# Side-chain substitutions in a YbgC minibinder

The target was the acyl-CoA thioester hydrolase YbgC from Pseudomonadota.

Target sequence: MTHTFDLRVYYEDVDLGGIVYYANYLRFIERARTEWIREMGIAQGALKDEAGVVFVVRRLEADYLSPARYDDQLQVRTALVEHRRTSLTLTQEVWRGETRMFSALVVLVSMSLEGRPVRLPAGLRL

Starting minibinder: EEIAIEFKLPLEDFLNFDLGKKEDKEKFFEALEKIHELQQQGERFRIVLEEFNNFTFTVRVERI

Backbone model:
């Protein structure tokens, strides 16, 4: 099942030439990931405050395929590829209509505040 | 002909364009210039981030 998250590119997202900064794609997909996790049953603030568990990125491979520009309407598509005891592997793609602008493979780990991997939260509805 | 730039820095520094300590900046500057050039030319590229230790990431930038 693929999750979608829509957004528009604003002036804050781009350089003087109107092209989206490389780091902002990572911020776009983080927002989408937050909403995906919420839909899967996890309020991350509560998870942190009540269980001392956060999701952190362990690895991210990002292909920048075509530059997005000011005022583009984009859609982030997030899909689960694999889950393990302490980790999730996701694909996250940024699309403008039928053009794929960006594609990432993201490995998340559930982690204690002391920095140790822990089992994925029980409330996560995969 | 594929050229890779590889360096280590905290993830937040990479995301915020923060150069950190002087001795660590040269590769990061090179990577930023390369990314800018590739974006201006509409070229495709890959960034790989992998946790190294203590919230420091290995960062690799390469053309694809």
């Amino acid at each position: 099942m693929t999750h979608t998250f829509d957004l528009r590119v604003y002036y804050e997202d781009v350089d003087l030439g109107g092209i989206v900064y490389y780091a902002n794609y990572l911020r776009f997909i983080e927002r989408a990931r937050t909403e995906w996790i919420r839909e899967m049953g996890i309020a991350q603030g509560a998870l942190k405050d009540e269980a001392g568990v956060v999701f952190v990125v362990r690895r991210l491979e990002a292909d920048y395929l075509s530059p997005a520009r000011y005022d583009d309407q984009l859609q982030v598509r997030t899909a689960l590829v694999e889950h393990r005891r302490t980790s999730l592997t996701l694909t996250q793609e940024v699309w403008r209509g039928e053009t794929r602008m960006f594609s990432a493979l993201v490995v998340l780990v559930s982690m204690s505040l002391e920095g140790r991997p822990v089992r994925l939260p029980a409330g996560l509805r995969l | 002909e594929e050229i890779a730039i590889e360096f280590k820095l905290p993830l937040e520094d990479f995301l915020n364009f923060d150069l950190g300590k002087k001795e660590d900046k040269e590769k990061f500057f090179e990577a930023l210039e390369k990314i800018h050039e590739l974006q201006q030319q509409g070229e495709r590229f890959r960034i790989v981030l992998e946790e190294f230790n203590n919230f420091t990431f290995t960062v690799r930038v390469e053309r694809i």

All structures and binding effects described here were computed, and none were measured.

## Strand 2 and its surroundings

Applied to the starting binder, I47V with I64L was predicted to be detrimental to binding. Position 47 lay in binder strand 2, which paired with a target strand through backbone hydrogen bonds. Valine kept the bond to target A62 and the packing on target Y64, but no longer reached target Y22. Leucine at the binder's C-terminus touched target D63 as isoleucine had. Neither substitution was tested alone.

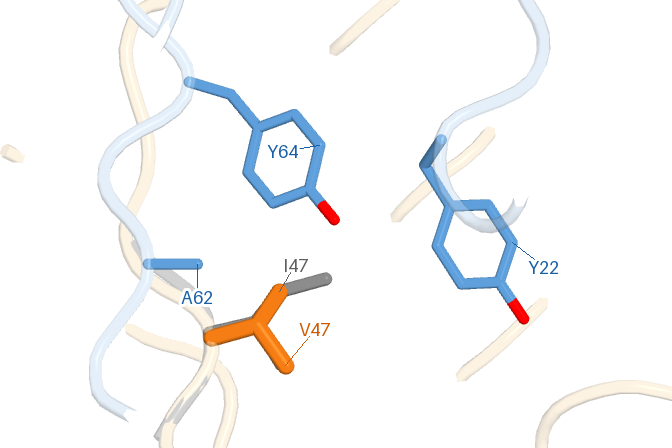
I47V near target Y22, A62 and Y64, with the old side chain gray, the new one orange and target residues blue. The close-ups each come from a single predicted structure, whose polar contacts are dashed; the discussion ignores those that don't recur across predictions.

Benchmarked against the starting design, the F45Y, L49M, E50M and F57N mutant ranked lower for predicted binding. In strand 2, Y45 and M49 preserved the contacts with target Y64 and L60. Uncharged M50 still lay against target R59 but could not form glutamate's salt bridge. N57 gave up a marginal contact from strand 3, and binder F14 lost its hydrogen bond to target Y22.

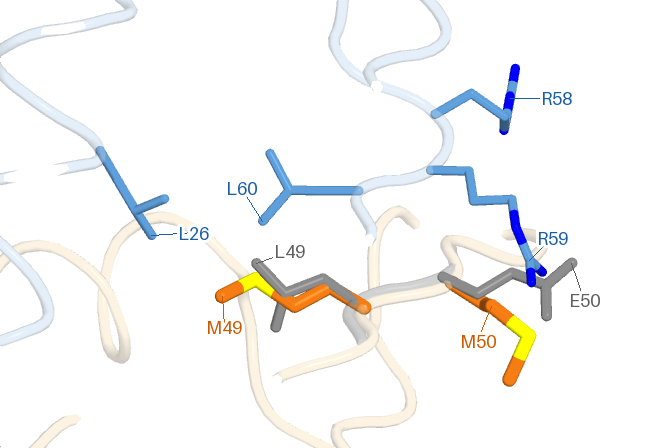
L49M and E50M beside target L26, R58, R59 and L60.

For F45L with L49Q, the takeaway was that predicted binding deteriorated sharply. No reliable bound arrangement emerged. F45 and L49 had rested on target Y64 and L60, so removing an aromatic ring while putting a polar amide beside a leucine may have undermined the strand pairing.

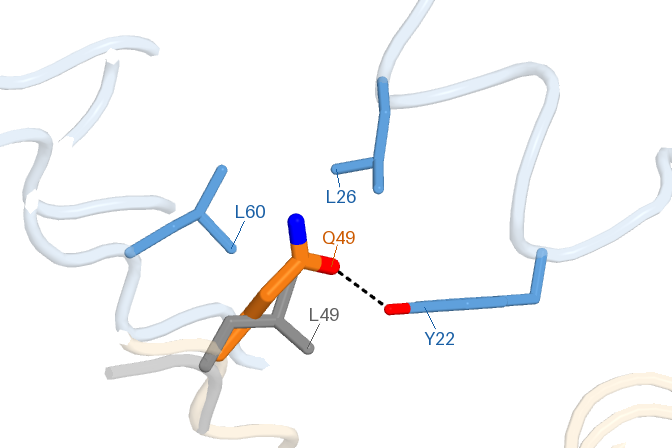
L49Q with target Y22, L26 and L60.

When F14L, F17M, V48Y and F57P were made together, predicted binding went down. F14 in helix 1 and F17 in the following loop had both packed on target Y22, and their nonaromatic replacements made no lasting contact. Y48 touched target E61 as valine had. P57 lay away from the target, though proline could have disturbed strand 3.

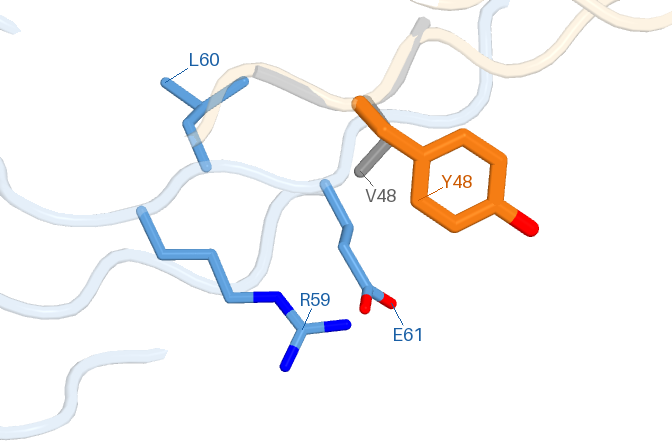
V48Y alongside target R59, L60 and E61.

Relative to the starting design, the F45Y, I47V, V48I and E50Q mutant was predicted to bind better, and it became the best design so far. Y45, V47 and I48 kept strand 2 against target Y64, A62 and E61, while Q50 exchanged the salt bridge to target R59 for a hydrogen bond. In helix 1, F14 and L15 lost contacts with target Y22 and L26, but L11 and E12 gained a hold around target V56 and V57. F45Y and I47V had each appeared in a poorer mutant, so the benefit could be assigned only to the combination.

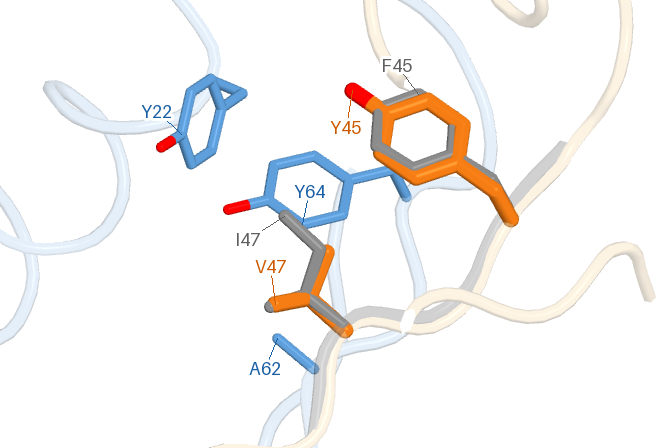
I47V and F45Y near target Y22, A62 and Y64.

## The faces toward target Y22, V57 and R58

Added to this new binder, V59M was predicted to be beneficial for binding and was carried forward. Valine in binder strand 3 had made no consistent contact, whereas methionine packed on target Y22. Its longer, flexible, nonpolar side chain apparently bridged the gap to the ring.

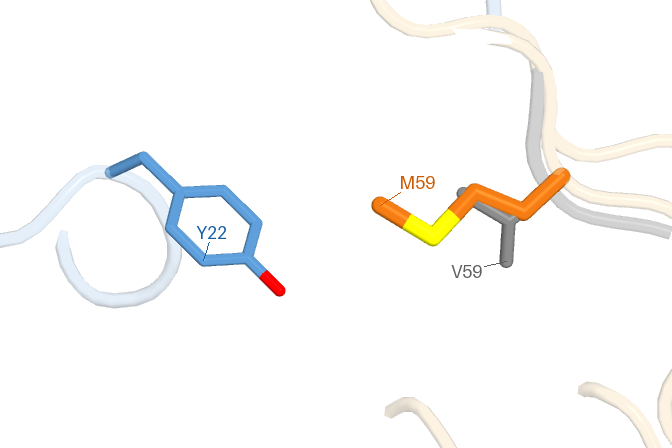
V59M and target Y22.

Benchmarked against the best design so far, the L11V mutant ranked far lower for predicted binding. Leucine in helix 1 had packed on target V57 and R58, but valine fell short. The binder shifted, and L15 and F17 lost their hold on target V57 and R27. Leucine's reach seemed to help seat the helix.

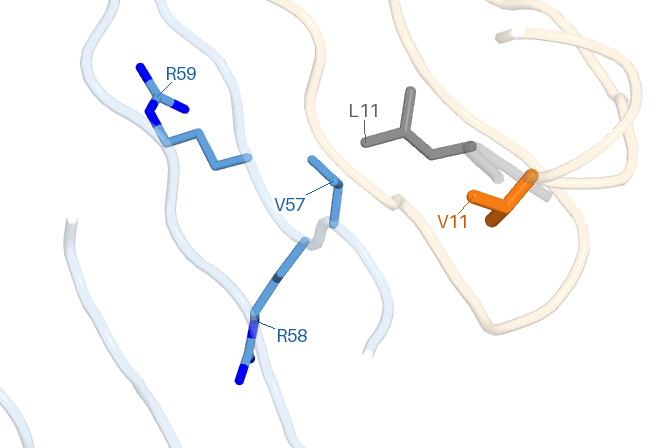
L11V facing target V57, R58 and R59.

The takeaway for Q39E with E51A was that predicted binding improved, and both were kept. In helix 2, a glancing glutamine became a glutamate that packed on target I19, although close to the likewise negative target D15. In strand 2, A51 gave up the salt bridge to target R58 but retained the backbone bond and packing. Binder L15 also regained target L26. The charge changes looked unfavorable, so better packing may have outweighed them.

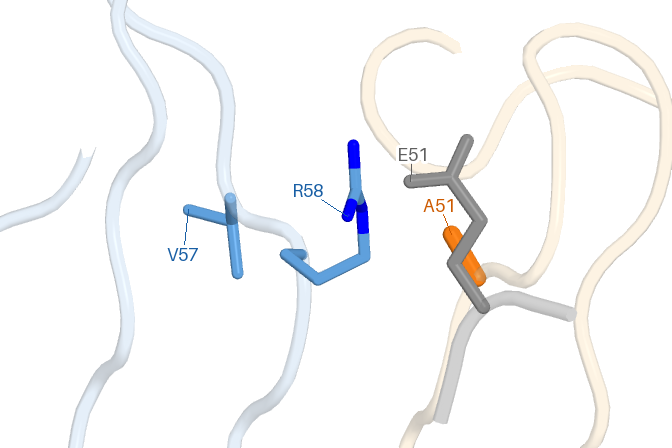
E51A next to target V57 and R58.

## The helices and the ends of strand 2

When N16Q and H36K were introduced, predicted binding fell steeply. Q16, at the end of helix 1, lost a faint contact with target R27. K36 in helix 2 formed a salt bridge with target D15 and packed on target Y22. However, the binder moved, pulling L15, F17 and I35 off target V57, A23 and Y22. An attractive new charge pair evidently did not guarantee a better fit overall.

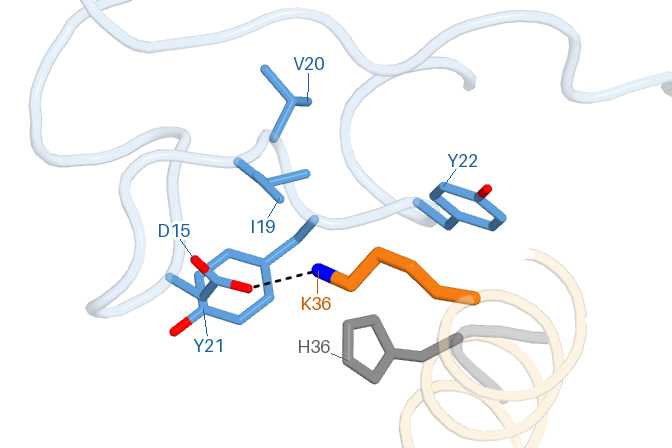
H36K near target D15, Y21 and Y22, with the old binder laid onto the new pose.

Relative to the best design so far, N16D with Y45S was expected to bind much worse. D16 made no lasting contact, despite a charge that might have suited target R27. S45 retained the backbone bond to target Y64 but lost the packing against it. The binder shifted, and L32 and E39 left target Y22 and I19. Loss of the ring was a plausible cause, though it was not isolated.

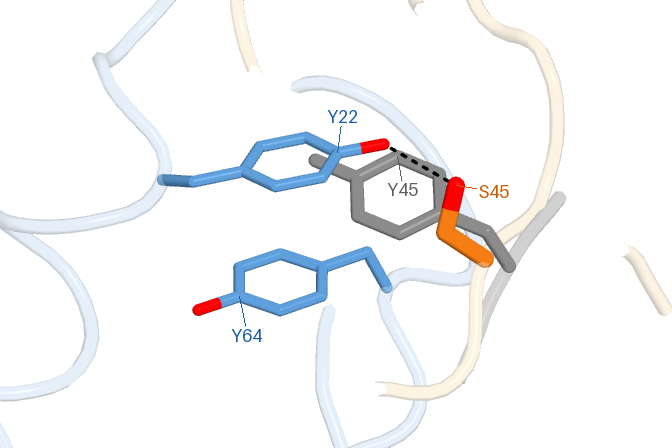
Y45S beside target Y22 and Y64.

Applied alone, R44Q was predicted to be roughly neutral for binding and was not adopted. In the loop before strand 2, glutamine packed on target L65 as arginine had and added a hydrogen bond to its backbone. The positive charge thus seemed dispensable.

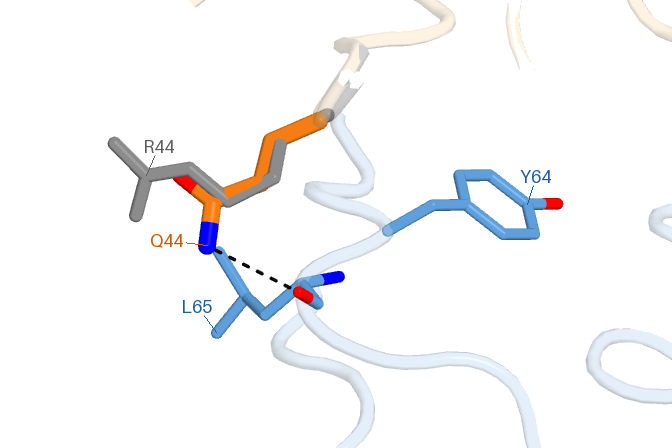
R44Q with target Y64 and L65.

Benchmarked against the best design so far, the Q50E mutant ranked about equally for predicted binding, and Q50 stayed. Glutamate restored the original salt bridge to target R59 in place of the hydrogen bond, with packing preserved. Surface salt bridges compete with water, which may explain why either side chain served.

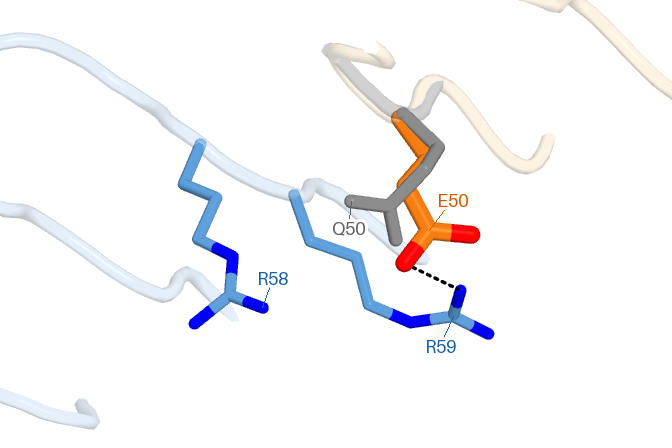
Q50E opposite target R58 and R59.

For L15I with N54T, the takeaway was a large deterioration in predicted binding. L15 in helix 1 had packed on target L26 and V57, but isoleucine, which branches closer to the backbone, only grazed the former. In the loop after strand 2, threonine lost asparagine's hydrogen bond to the backbone of target G115. Either loss could have mattered.

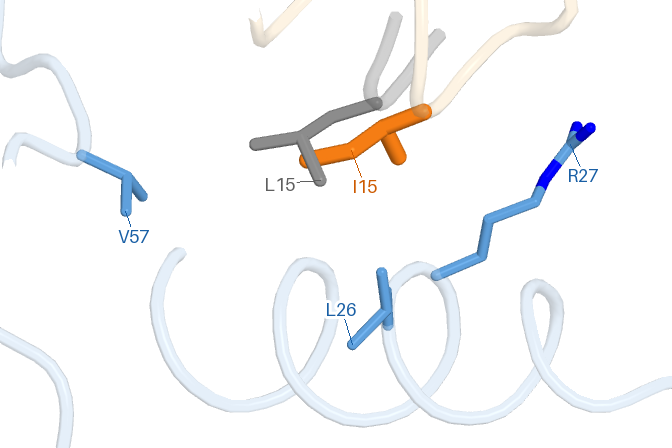
L15I among target L26, R27 and V57.

When L32K was made, predicted binding stayed about level, and leucine was retained. This helix 2 position traded packing on target Y22 for target Y21, which binder F17 now touched too. Lysine's hydrocarbon stem can lie against a ring, perhaps compensating for the lost leucine.

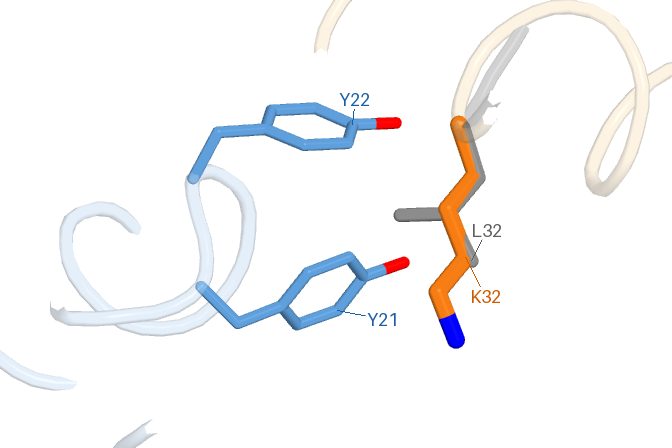
L32K near target Y21 and Y22.

## The loops, helix 1 and the paired strand

Relative to the best design so far, the E39Q, R44P, Y45F and N54D mutant was predicted to bind far worse. Q39 removed the like-charge pairing with target D15, hydrogen-bonded to the backbone of target V20 and packed on target Y22. F45 kept its contacts with target Y64. However, P44 only brushed target Y64 and L65, and D54 lost the bond to target G115, perhaps because aspartate lacks an amide donor. Binder L11 and E12 also let go of target V56 and V57.

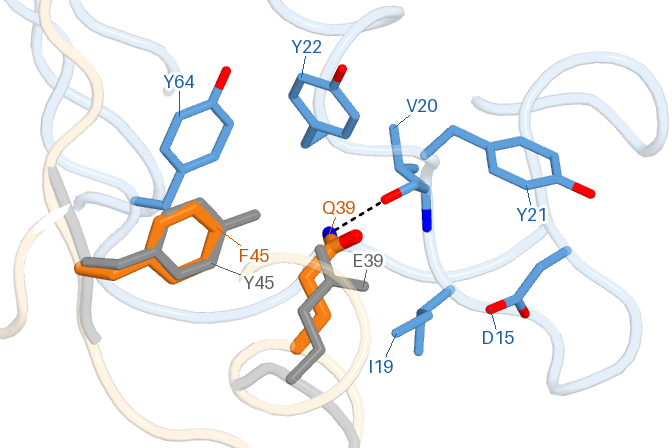
E39Q and Y45F with target D15, I19, V20, Y22 and Y64.

Applied together, E12Y, F14N, R44K and R46I were predicted to be highly detrimental to binding. The complex could not be modelled with confidence, so no new contacts could be read. Previously, E12 had hydrogen-bonded to the backbone of target V57, F14 had grazed target Y22, R44 had rested on target L65, and R46 had formed a salt bridge with target D63. Isoleucine could not supply that charge, but the cause remained unresolved.

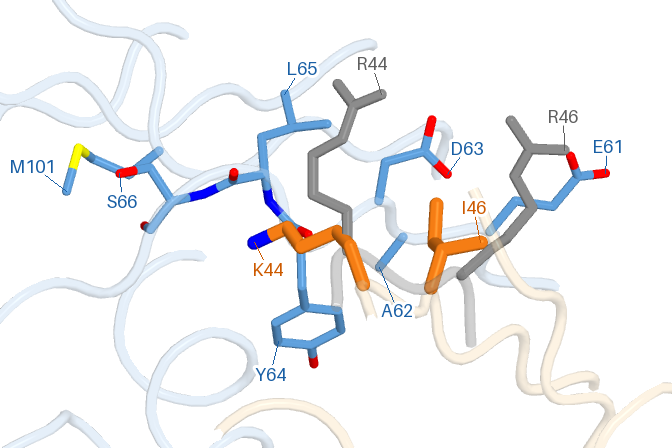
R46I and R44K near target D63, Y64 and L65, with the mutant laid onto the earlier design's pose.

Benchmarked against the best design so far, the L11V, L15F, F17L and L32Y mutant ranked lower for predicted binding. V11 again made little contact with target V57, and L17 only skimmed target A23 and R27, where phenylalanine had packed. F15 kept both of leucine's partners, Y32 moved from target Y22 to Y21, and binder N54 lost its bond to target G115. The decline was milder than with L11V alone in an earlier binder, suggesting that its cost depended on context.

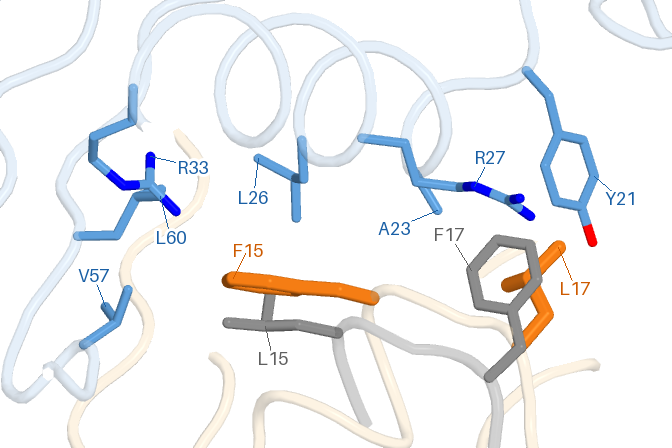
L15F and F17L near target A23, L26, R27 and V57.

The takeaway for L49P was that predicted binding deteriorated drastically. L49 had shared backbone hydrogen bonding with target L60, and the mutant yielded no trustworthy complex. Proline lacks a backbone NH and fits poorly within a sheet, so it likely disrupted the pairing.

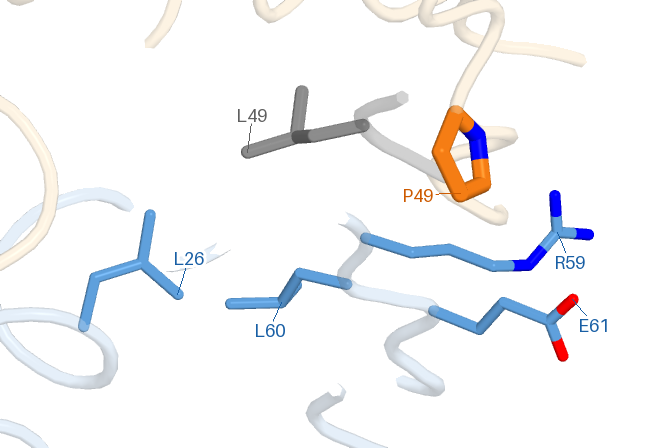
L49P beside target L26, R59, L60 and E61.

When E12R and F17Y were made together, predicted binding was essentially unchanged, and neither was kept. R12 lost the hydrogen bond to target V57 and scarcely touched target V56. Y17 preserved the packing on target A23 and R27 and added hydrogen bonds to the side chain and backbone of target N24. The gain and loss may have cancelled.

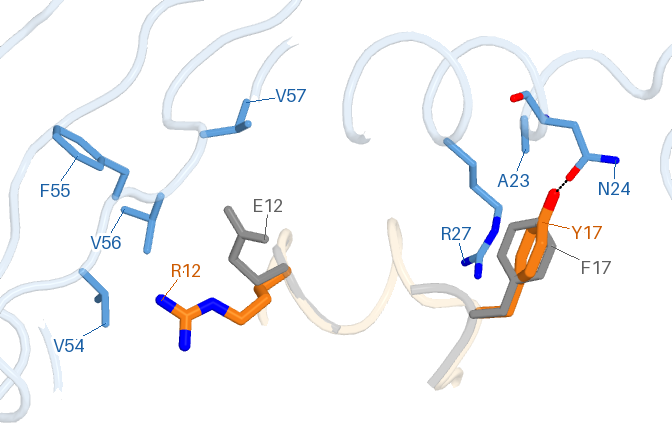
F17Y and E12R with target A23, N24, R27, V56 and V57.

## The whole interface

The best design overall carried Q39E, F45Y, I47V, V48I, E50Q, E51A and V59M. It was predicted to bind far better than the starting design, with a confidently modelled interface.

Final sequence: EEIAIEFKLPLEDFLNFDLGKKEDKEKFFEALEKIHELEQQGERYRVILQAFNNFTFTMRVERI

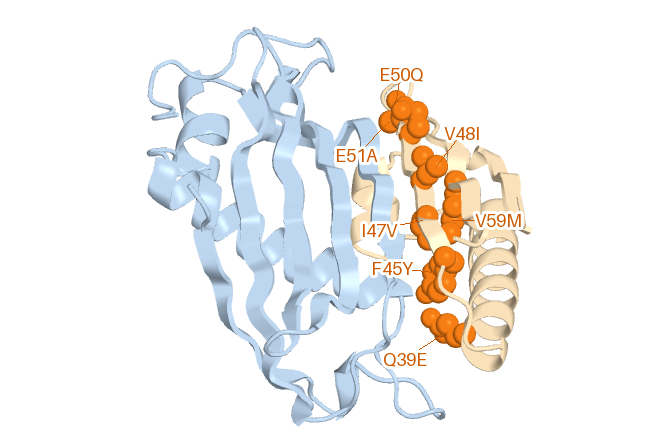
The final complex, with the target pale blue, the binder pale orange and side chains that differ from the start as orange spheres.

The predictions favored an unbroken strand pairing, with binder positions 45, 47, 49 and 51 hydrogen-bonded to the backbone of target Y64, A62, L60 and R58. They favored an aromatic ring at 45 and leucine at 49, although most evidence came from combined substitutions. Binder R46 complemented target D63, but salt bridges from 50 and 51 appeared unnecessary.

Around that strand, the predictions favored nonpolar side chains with enough reach: leucine at binder 11 and 15 against target V57 and L26, an aromatic ring at 17 against target A23 and R27, and methionine at 59 against target Y22. Every mutant that replaced binder N54, the partner of target G115, was predicted to do much worse, though always alongside other changes. Binder positions 32, 44 and 50 tolerated lysine, glutamine and glutamate, respectively. The predictions argued most clearly against proline at 49 and a shorter side chain at 11, and warned against gaining a polar contact at the expense of the surrounding packing.